How can a binder grip a surface where many of the side chains are tiny? This site on YgiN, a putative quinol monooxygenase from Burkholderiales, is largely helical and rich in alanine, with charged residues among the small ones and a few larger hydrophobic groups. A partner has to suit both its shape and its charges.

Target sequence: MIHVIATITALPGSRDAVLELFSKNRPAVLAENGCISYEAVVDVPGFGAIQTPLGNDTFAVIERWESAEALKAHGASAHMAEYARNTKPLLASRVINVLQAC

Starting minibinder, 78 residues: SLDFLYKYSDNSYFQLVAQMYIYELEQLAKNGGSKKEKKKAKKEFKKFIKKVEKIFKKQGMTKKDKQFLKKLYKILNQ

Every structure and every effect on binding described here is inferred by computation, and none is measured. Each variant is made from, and compared with, the best design so far, called the incumbent.

## Variant 1: K71E

What does reversing a charge in binder helix 4 with K71E do?

Prediction: The mutation is predicted to be helpful and is carried forward. Neither the lysine nor the glutamate makes steady contact with the target, so the contacts do not explain the gain.

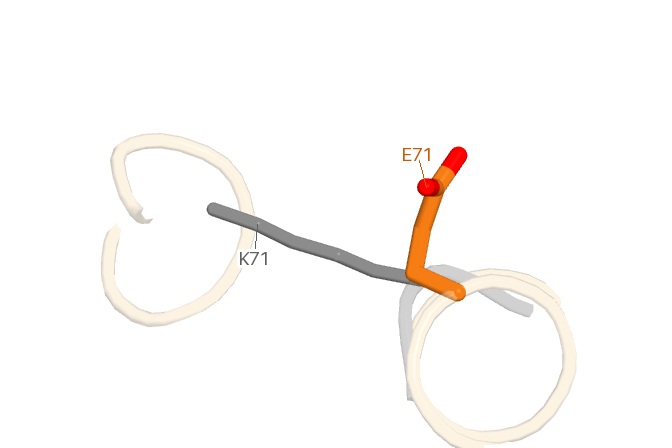
K71E has no target residue near enough to draw; close-ups show old side chains in gray, new ones in orange and target residues in blue. These views use one predicted model apiece and draw its polar contacts as dashes; the text follows the consensus of the predictions, so the two can differ.

## Variant 2: S12P

How does S12P, at the start of binder helix 2, fare?

Prediction: This is a better predicted binder and becomes the incumbent. Serine hydrogen-bonds to target R94, whereas proline rests against it. Proline restricts the backbone and often suits a helix's first turn, which may outweigh the lost hydrogen bond.

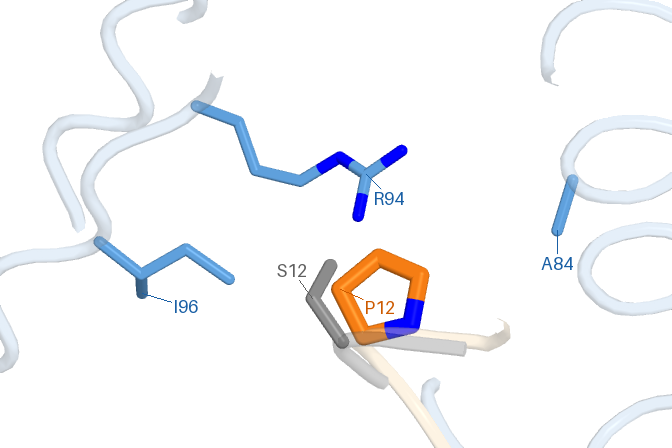
S12P beside target A84, R94 and I96.

## Variant 3: Y73R

Does Y73R, trading a ring for a positive charge in binder helix 4, matter?

Prediction: It is predicted to be harmless but no improvement, so the incumbent stays. Neither side chain steadily touches the target, consistent with the lack of effect.

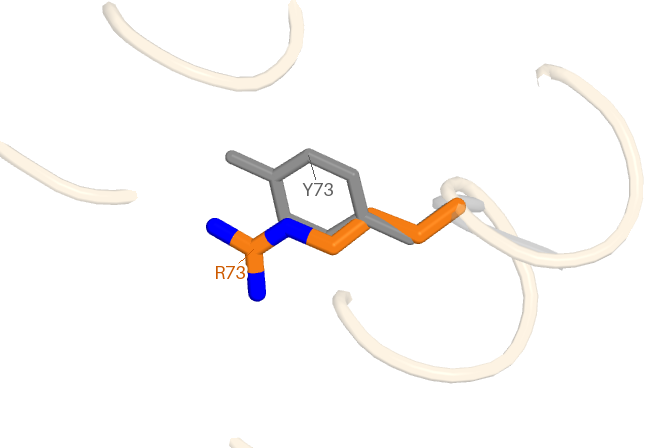
Y73R, with no target residue close enough to show.

## Variant 4: E24M

What happens when E24M removes a charge from binder helix 2?

Prediction: A large predicted loss follows, and E24 stays. The glutamate forms a salt bridge with target K72, which neutral methionine cannot do. The variant cannot be placed reliably on the target, suggesting that the charge pair helps position the helix.

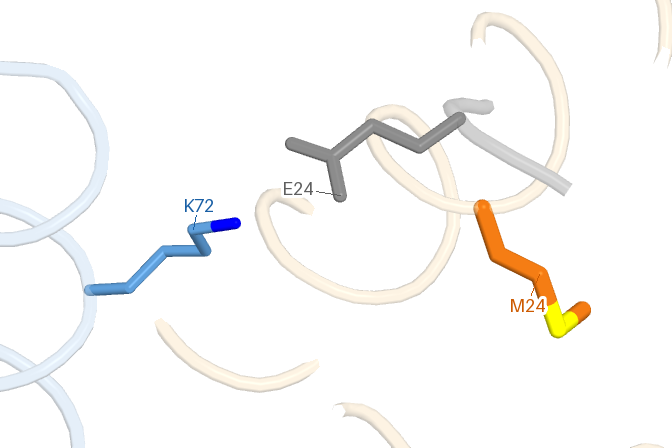
E24M near target K72, with the variant overlaid on the incumbent's pose.

## Variant 5: F14D

How does binder helix 2 respond to F14D?

Prediction: The variant is a far poorer predicted binder and is set aside. F14 only grazes target G75, A76 and A81, yet with aspartate no dependable binding arrangement emerges. These small, uncharged residues probably offer a carboxylate little compensation for shedding its water.

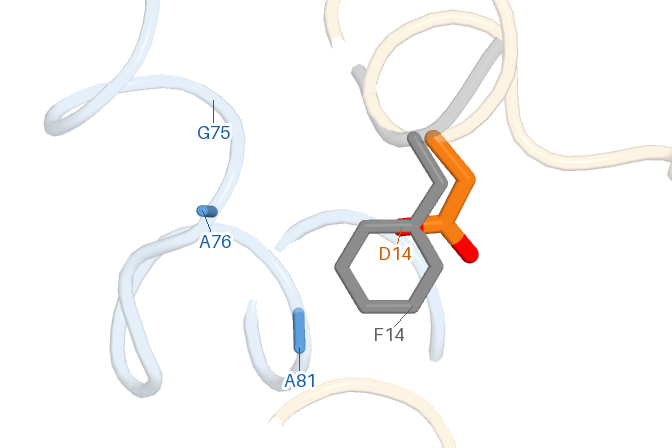
F14D with target G75, A76 and A81.

## Variant 6: P12W

What does the large ring of P12W do at the start of binder helix 2?

Prediction: It is predicted to be harmful, so proline remains. Tryptophan keeps the contact with target R94 and also reaches I96, but binder Y13 loses its packing against target Y83. The added bulk may displace its neighbor, and proline's backbone restraint is gone too.

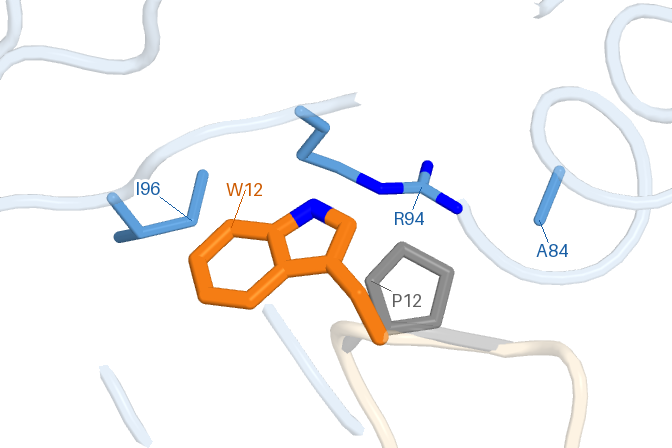
P12W alongside target A84, R94 and I96.

## Variant 7: Y13G

What follows when Y13G removes a whole side chain from binder helix 2?

Prediction: The result is a predicted gain, and G13 joins the incumbent. Tyrosine lies against target G75, M80, Y83 and A84, while glycine merely brushes G75. However, binder F14 now packs against target A76. Removing the ring may let the helix settle more snugly, so a residue with many contacts is not necessarily the best fit.

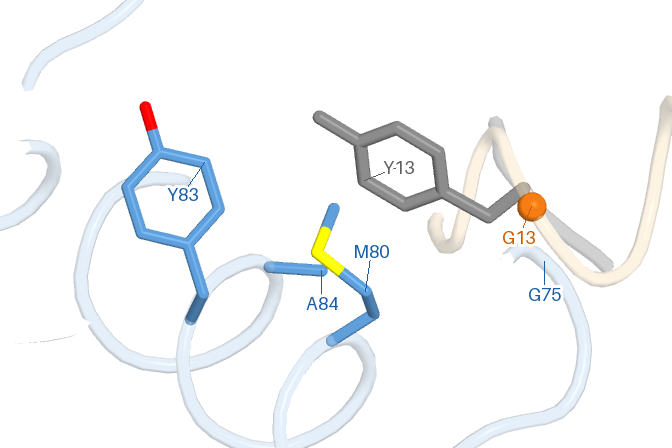
Y13G among target G75, M80, Y83 and A84.

## Variant 8: E24Y

How does an aromatic residue fare in binder helix 2 with E24Y?

Prediction: The mutation is predicted to be very harmful and is dropped. The salt bridge to target K72 disappears, and tyrosine finds no lasting partner. Binder M20 also loses contact with target L71. A new backbone hydrogen bond between binder D10 and target R94 apparently cannot compensate.

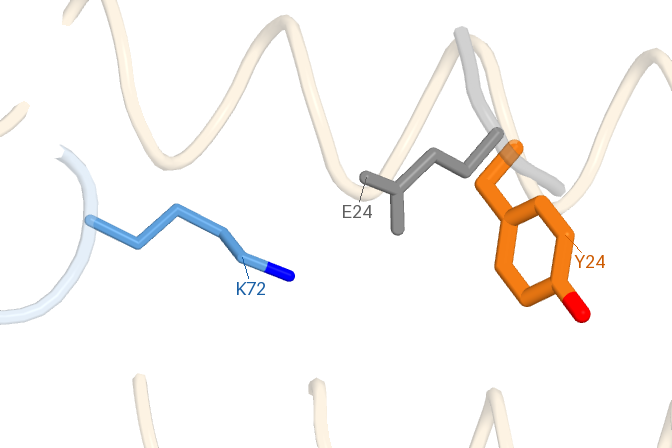
E24Y next to target K72.

## Variant 9: N11S+P12S+K51T

What is the effect of N11S+P12S+K51T, spanning a binder loop and helices 2 and 3?

Prediction: The predicted loss is large, and none is kept. S11 gives up the asparagine's light contacts with target G75, A81 and A84. Packing against target R94 and A76 dwindles to glancing contact at binder positions 12 and 51, respectively. Binder F14 gains target A81, but binder L16 loses target L71. Undoing the proline plausibly contributes, although the three effects cannot be separated.

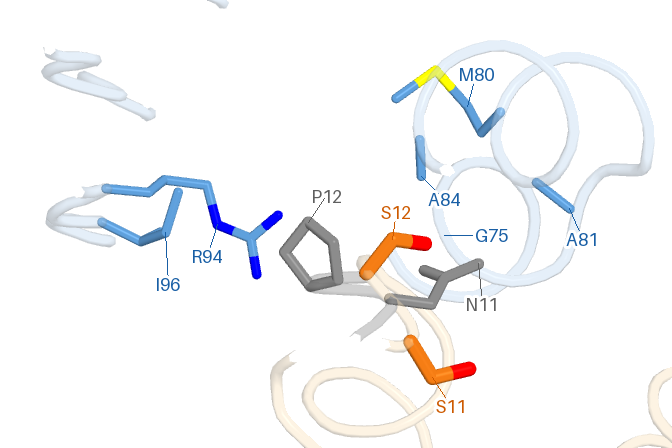
P12S and N11S with target G75, M80, A81, A84, R94 and I96.

## Variant 10: G13Q+V17L+M20E

How does G13Q+V17L+M20E, along one face of binder helix 2, turn out?

Prediction: This is a much poorer predicted binder, and the incumbent stands. Beforehand, G13 skims target G75, V17 meets target K72 and G75, and M20 covers target A68, L71 and K72. Afterward, the binder has no trustworthy placement. Crowding near G75 or a charge against nonpolar surface could be responsible, but no mutation is tested alone.

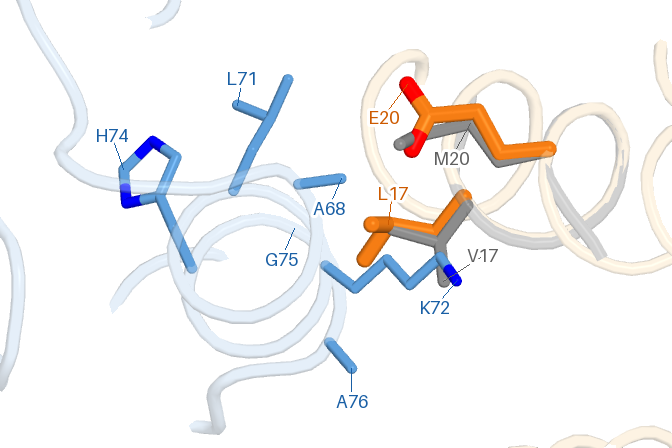
V17L and M20E, superimposed on the incumbent's pose, with target A68, L71, K72, H74, G75 and A76.

## Variant 11: F14M+K51P+Q59K

What comes of F14M+K51P+Q59K in binder helices 2 and 3?

Prediction: The set is predicted to be strongly harmful and is discarded. Binder F14 and K51 both lean on target A76, and Q59 lightly touches target A81, E82 and R85. The variant's position on the target is uncertain. Proline may disrupt helix 3, and K59 may repel target R85, though neither explanation is isolated.

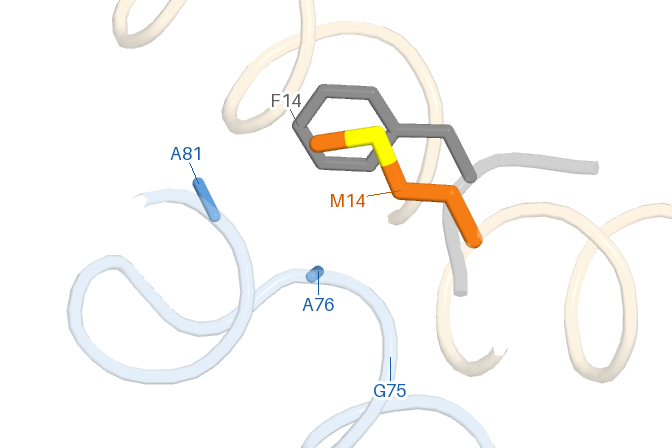
F14M beside target G75, A76 and A81.

## Variant 12: D10I+N11D+E24D

What does D10I+N11D+E24D do by rearranging acidic groups in binder helix 2 and the loop before it?

Prediction: It brings a large predicted loss and is not retained. I10 still touches target K88 but cannot form aspartate's salt bridge. D11 puts a charge near uncharged target G75, M80, A81 and A84, much where asparagine sits. The shorter D24 keeps the bridge to target K72, and binder F14 gains target A81. Keeping that bridge is evidently not enough, but the blame cannot be assigned to one mutation.

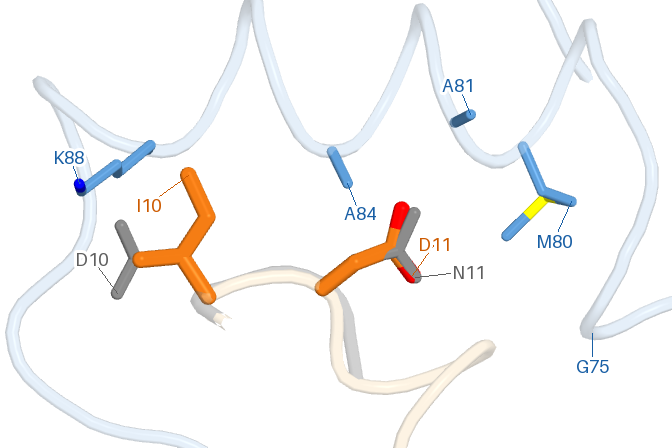
N11D and D10I near target G75, M80, A81, A84 and K88.

## Variant 13: L16K

How is L16K received in binder helix 2?

Prediction: Lysine makes a far poorer predicted binder, so leucine stays. L16 forms a hydrophobic contact with target L71, while the variant has no well-defined bound position. A charged group is probably costly against this nonpolar patch.

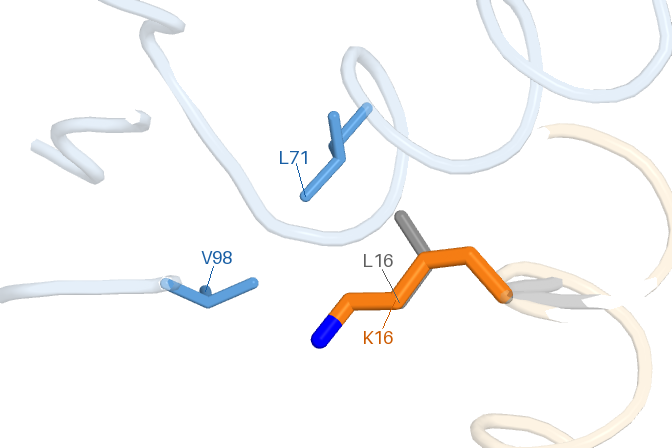
L16K with target L71 and V98, the variant laid over the incumbent's pose.

## Variant 14: I55L

Does moving a side-chain branch with I55L, in binder helix 3, make a difference?

Prediction: Predicted binding is essentially unchanged, and the incumbent keeps I55. Isoleucine contacts target A78 and A81, while leucine contacts only A78. A hydrophobic residue of equal size appears to serve about as well.

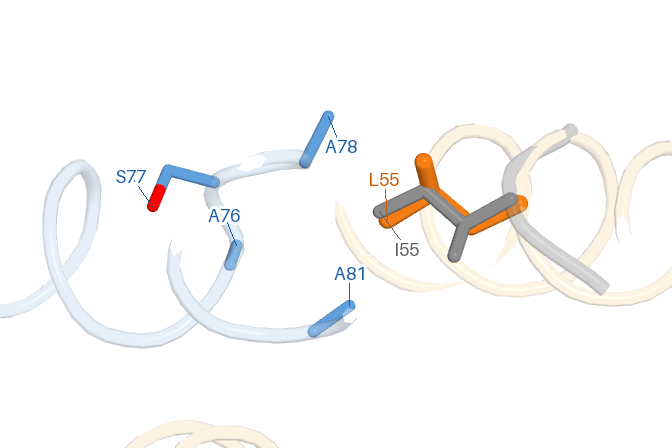
I55L facing target A76, S77, A78 and A81.

## Variant 15: I55V

What about shortening the same binder side chain with I55V?

Prediction: This is predicted to be harmful and is not adopted. Valine holds on to target A81 but loses A78. Together with the leucine result, this suggests that reaching A78 matters more than touching A81.

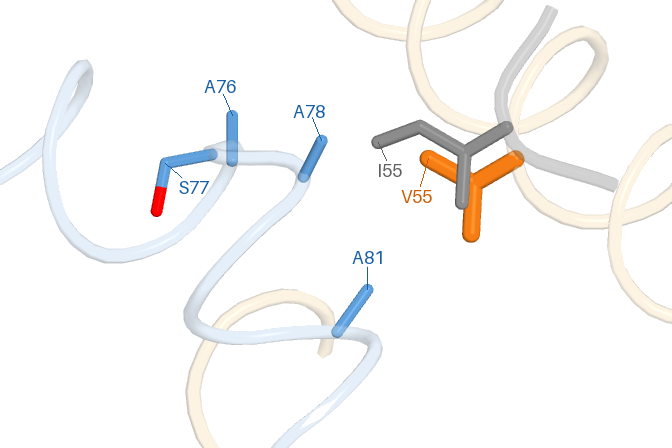
I55V facing target A76, S77, A78 and A81.

## Variant 16: F56R+Q59L+Y73R

What comes of F56R+Q59L+Y73R in binder helices 3 and 4?

Prediction: The combination gives a predicted gain, and all three mutations enter the incumbent. Where Q59 only brushes target A81, E82 and R85, L59 packs against A81 and has a backbone hydrogen bond with R85. Binder positions 56 and 73 lack steady target contacts before and after, and Y73R alone is neutral in variant 3. Leucine is thus a plausible contributor, but its effect cannot be separated from that of F56R.

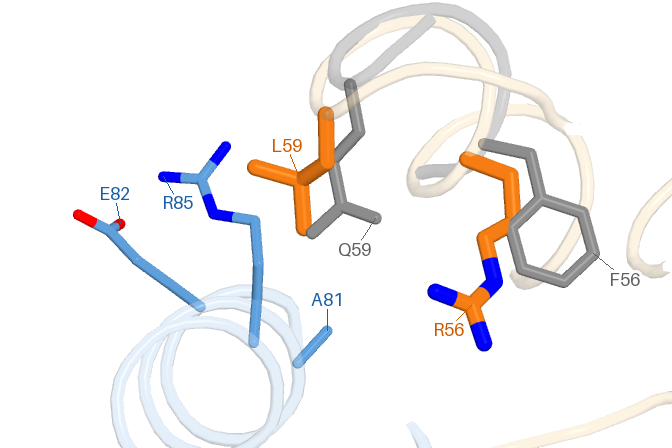
Q59L and F56R with target A81, E82 and R85.

## Variant 17: E24H+K51R+L59K

How does E24H+K51R+L59K, across binder helices 2 and 3, fare?

Prediction: It is predicted to be very harmful, leaving the incumbent in place. The mutations replace the salt-bridge partner of target K72, a residue resting on target A76, and the leucine against target A81. No reliable complex results. Losing the negative charge at binder position 24 is a likely cause, given variants 4 and 8, though the other mutations may contribute.

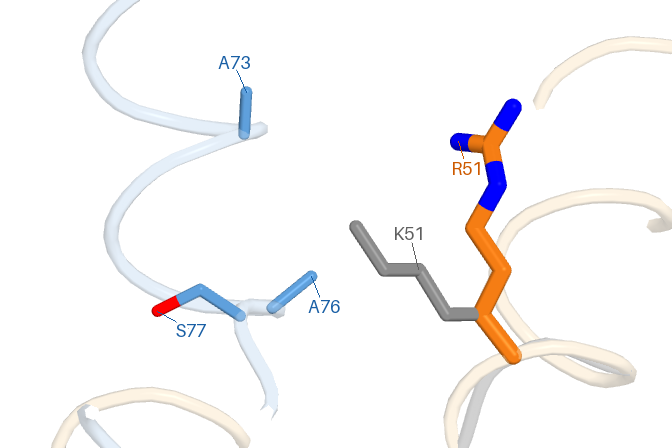
K51R near target A73, A76 and S77, with the variant placed in the incumbent's pose.

## What the predictions favor

The best design overall is variant 16, carrying S12P+Y13G+F56R+Q59L+K71E+Y73R. It is a far better predicted binder than the start, and its interface is modelled with confidence.

Final sequence: SLDFLYKYSDNPGFQLVAQMYIYELEQLAKNGGSKKEKKKAKKEFKKFIKKVEKIRKKLGMTKKDKQFLKELRKILNQ

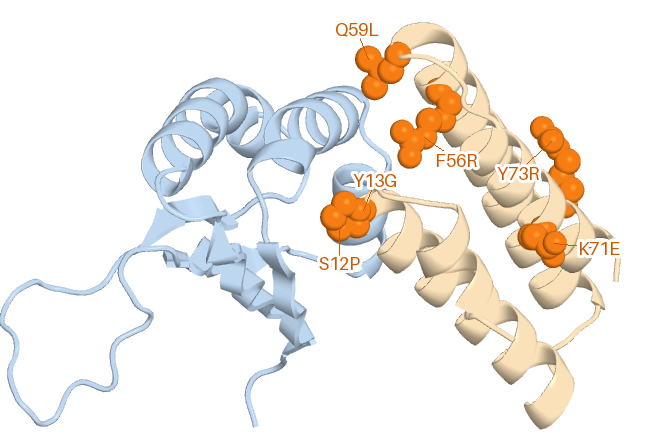
The whole final complex, with the target in pale blue, the binder in pale orange and side chains that differ from the start as orange spheres.

The predictions favor a largely nonpolar binder face flanked by two acidic residues: E24, paired with target K72, and D10, paired with target K88. The evidence is firmer for E24, since D10 changes only in combination.

Binder helix 2 carries much of the packing. It favors proline at position 12, against target R94, and glycine over tyrosine at 13. Hydrophobic F14 and L16 meet target A76 and L71, respectively, while binder V17, M20 and Y21 gather around target K72. In helix 3, binder F48 and K51 rest on target A76, position 55 favors a hydrophobic side chain long enough to reach target A78, and L59 fits against target A81. Binder Y21 and F48 are never varied, so their preferences are unknown.

The predictions argue against removing the acid at binder position 24, putting charge into the nonpolar contacts at 14 or 16, placing a bulky ring at 12, or shortening 55. On this alanine-rich surface, a close fit appears to matter more than added bulk.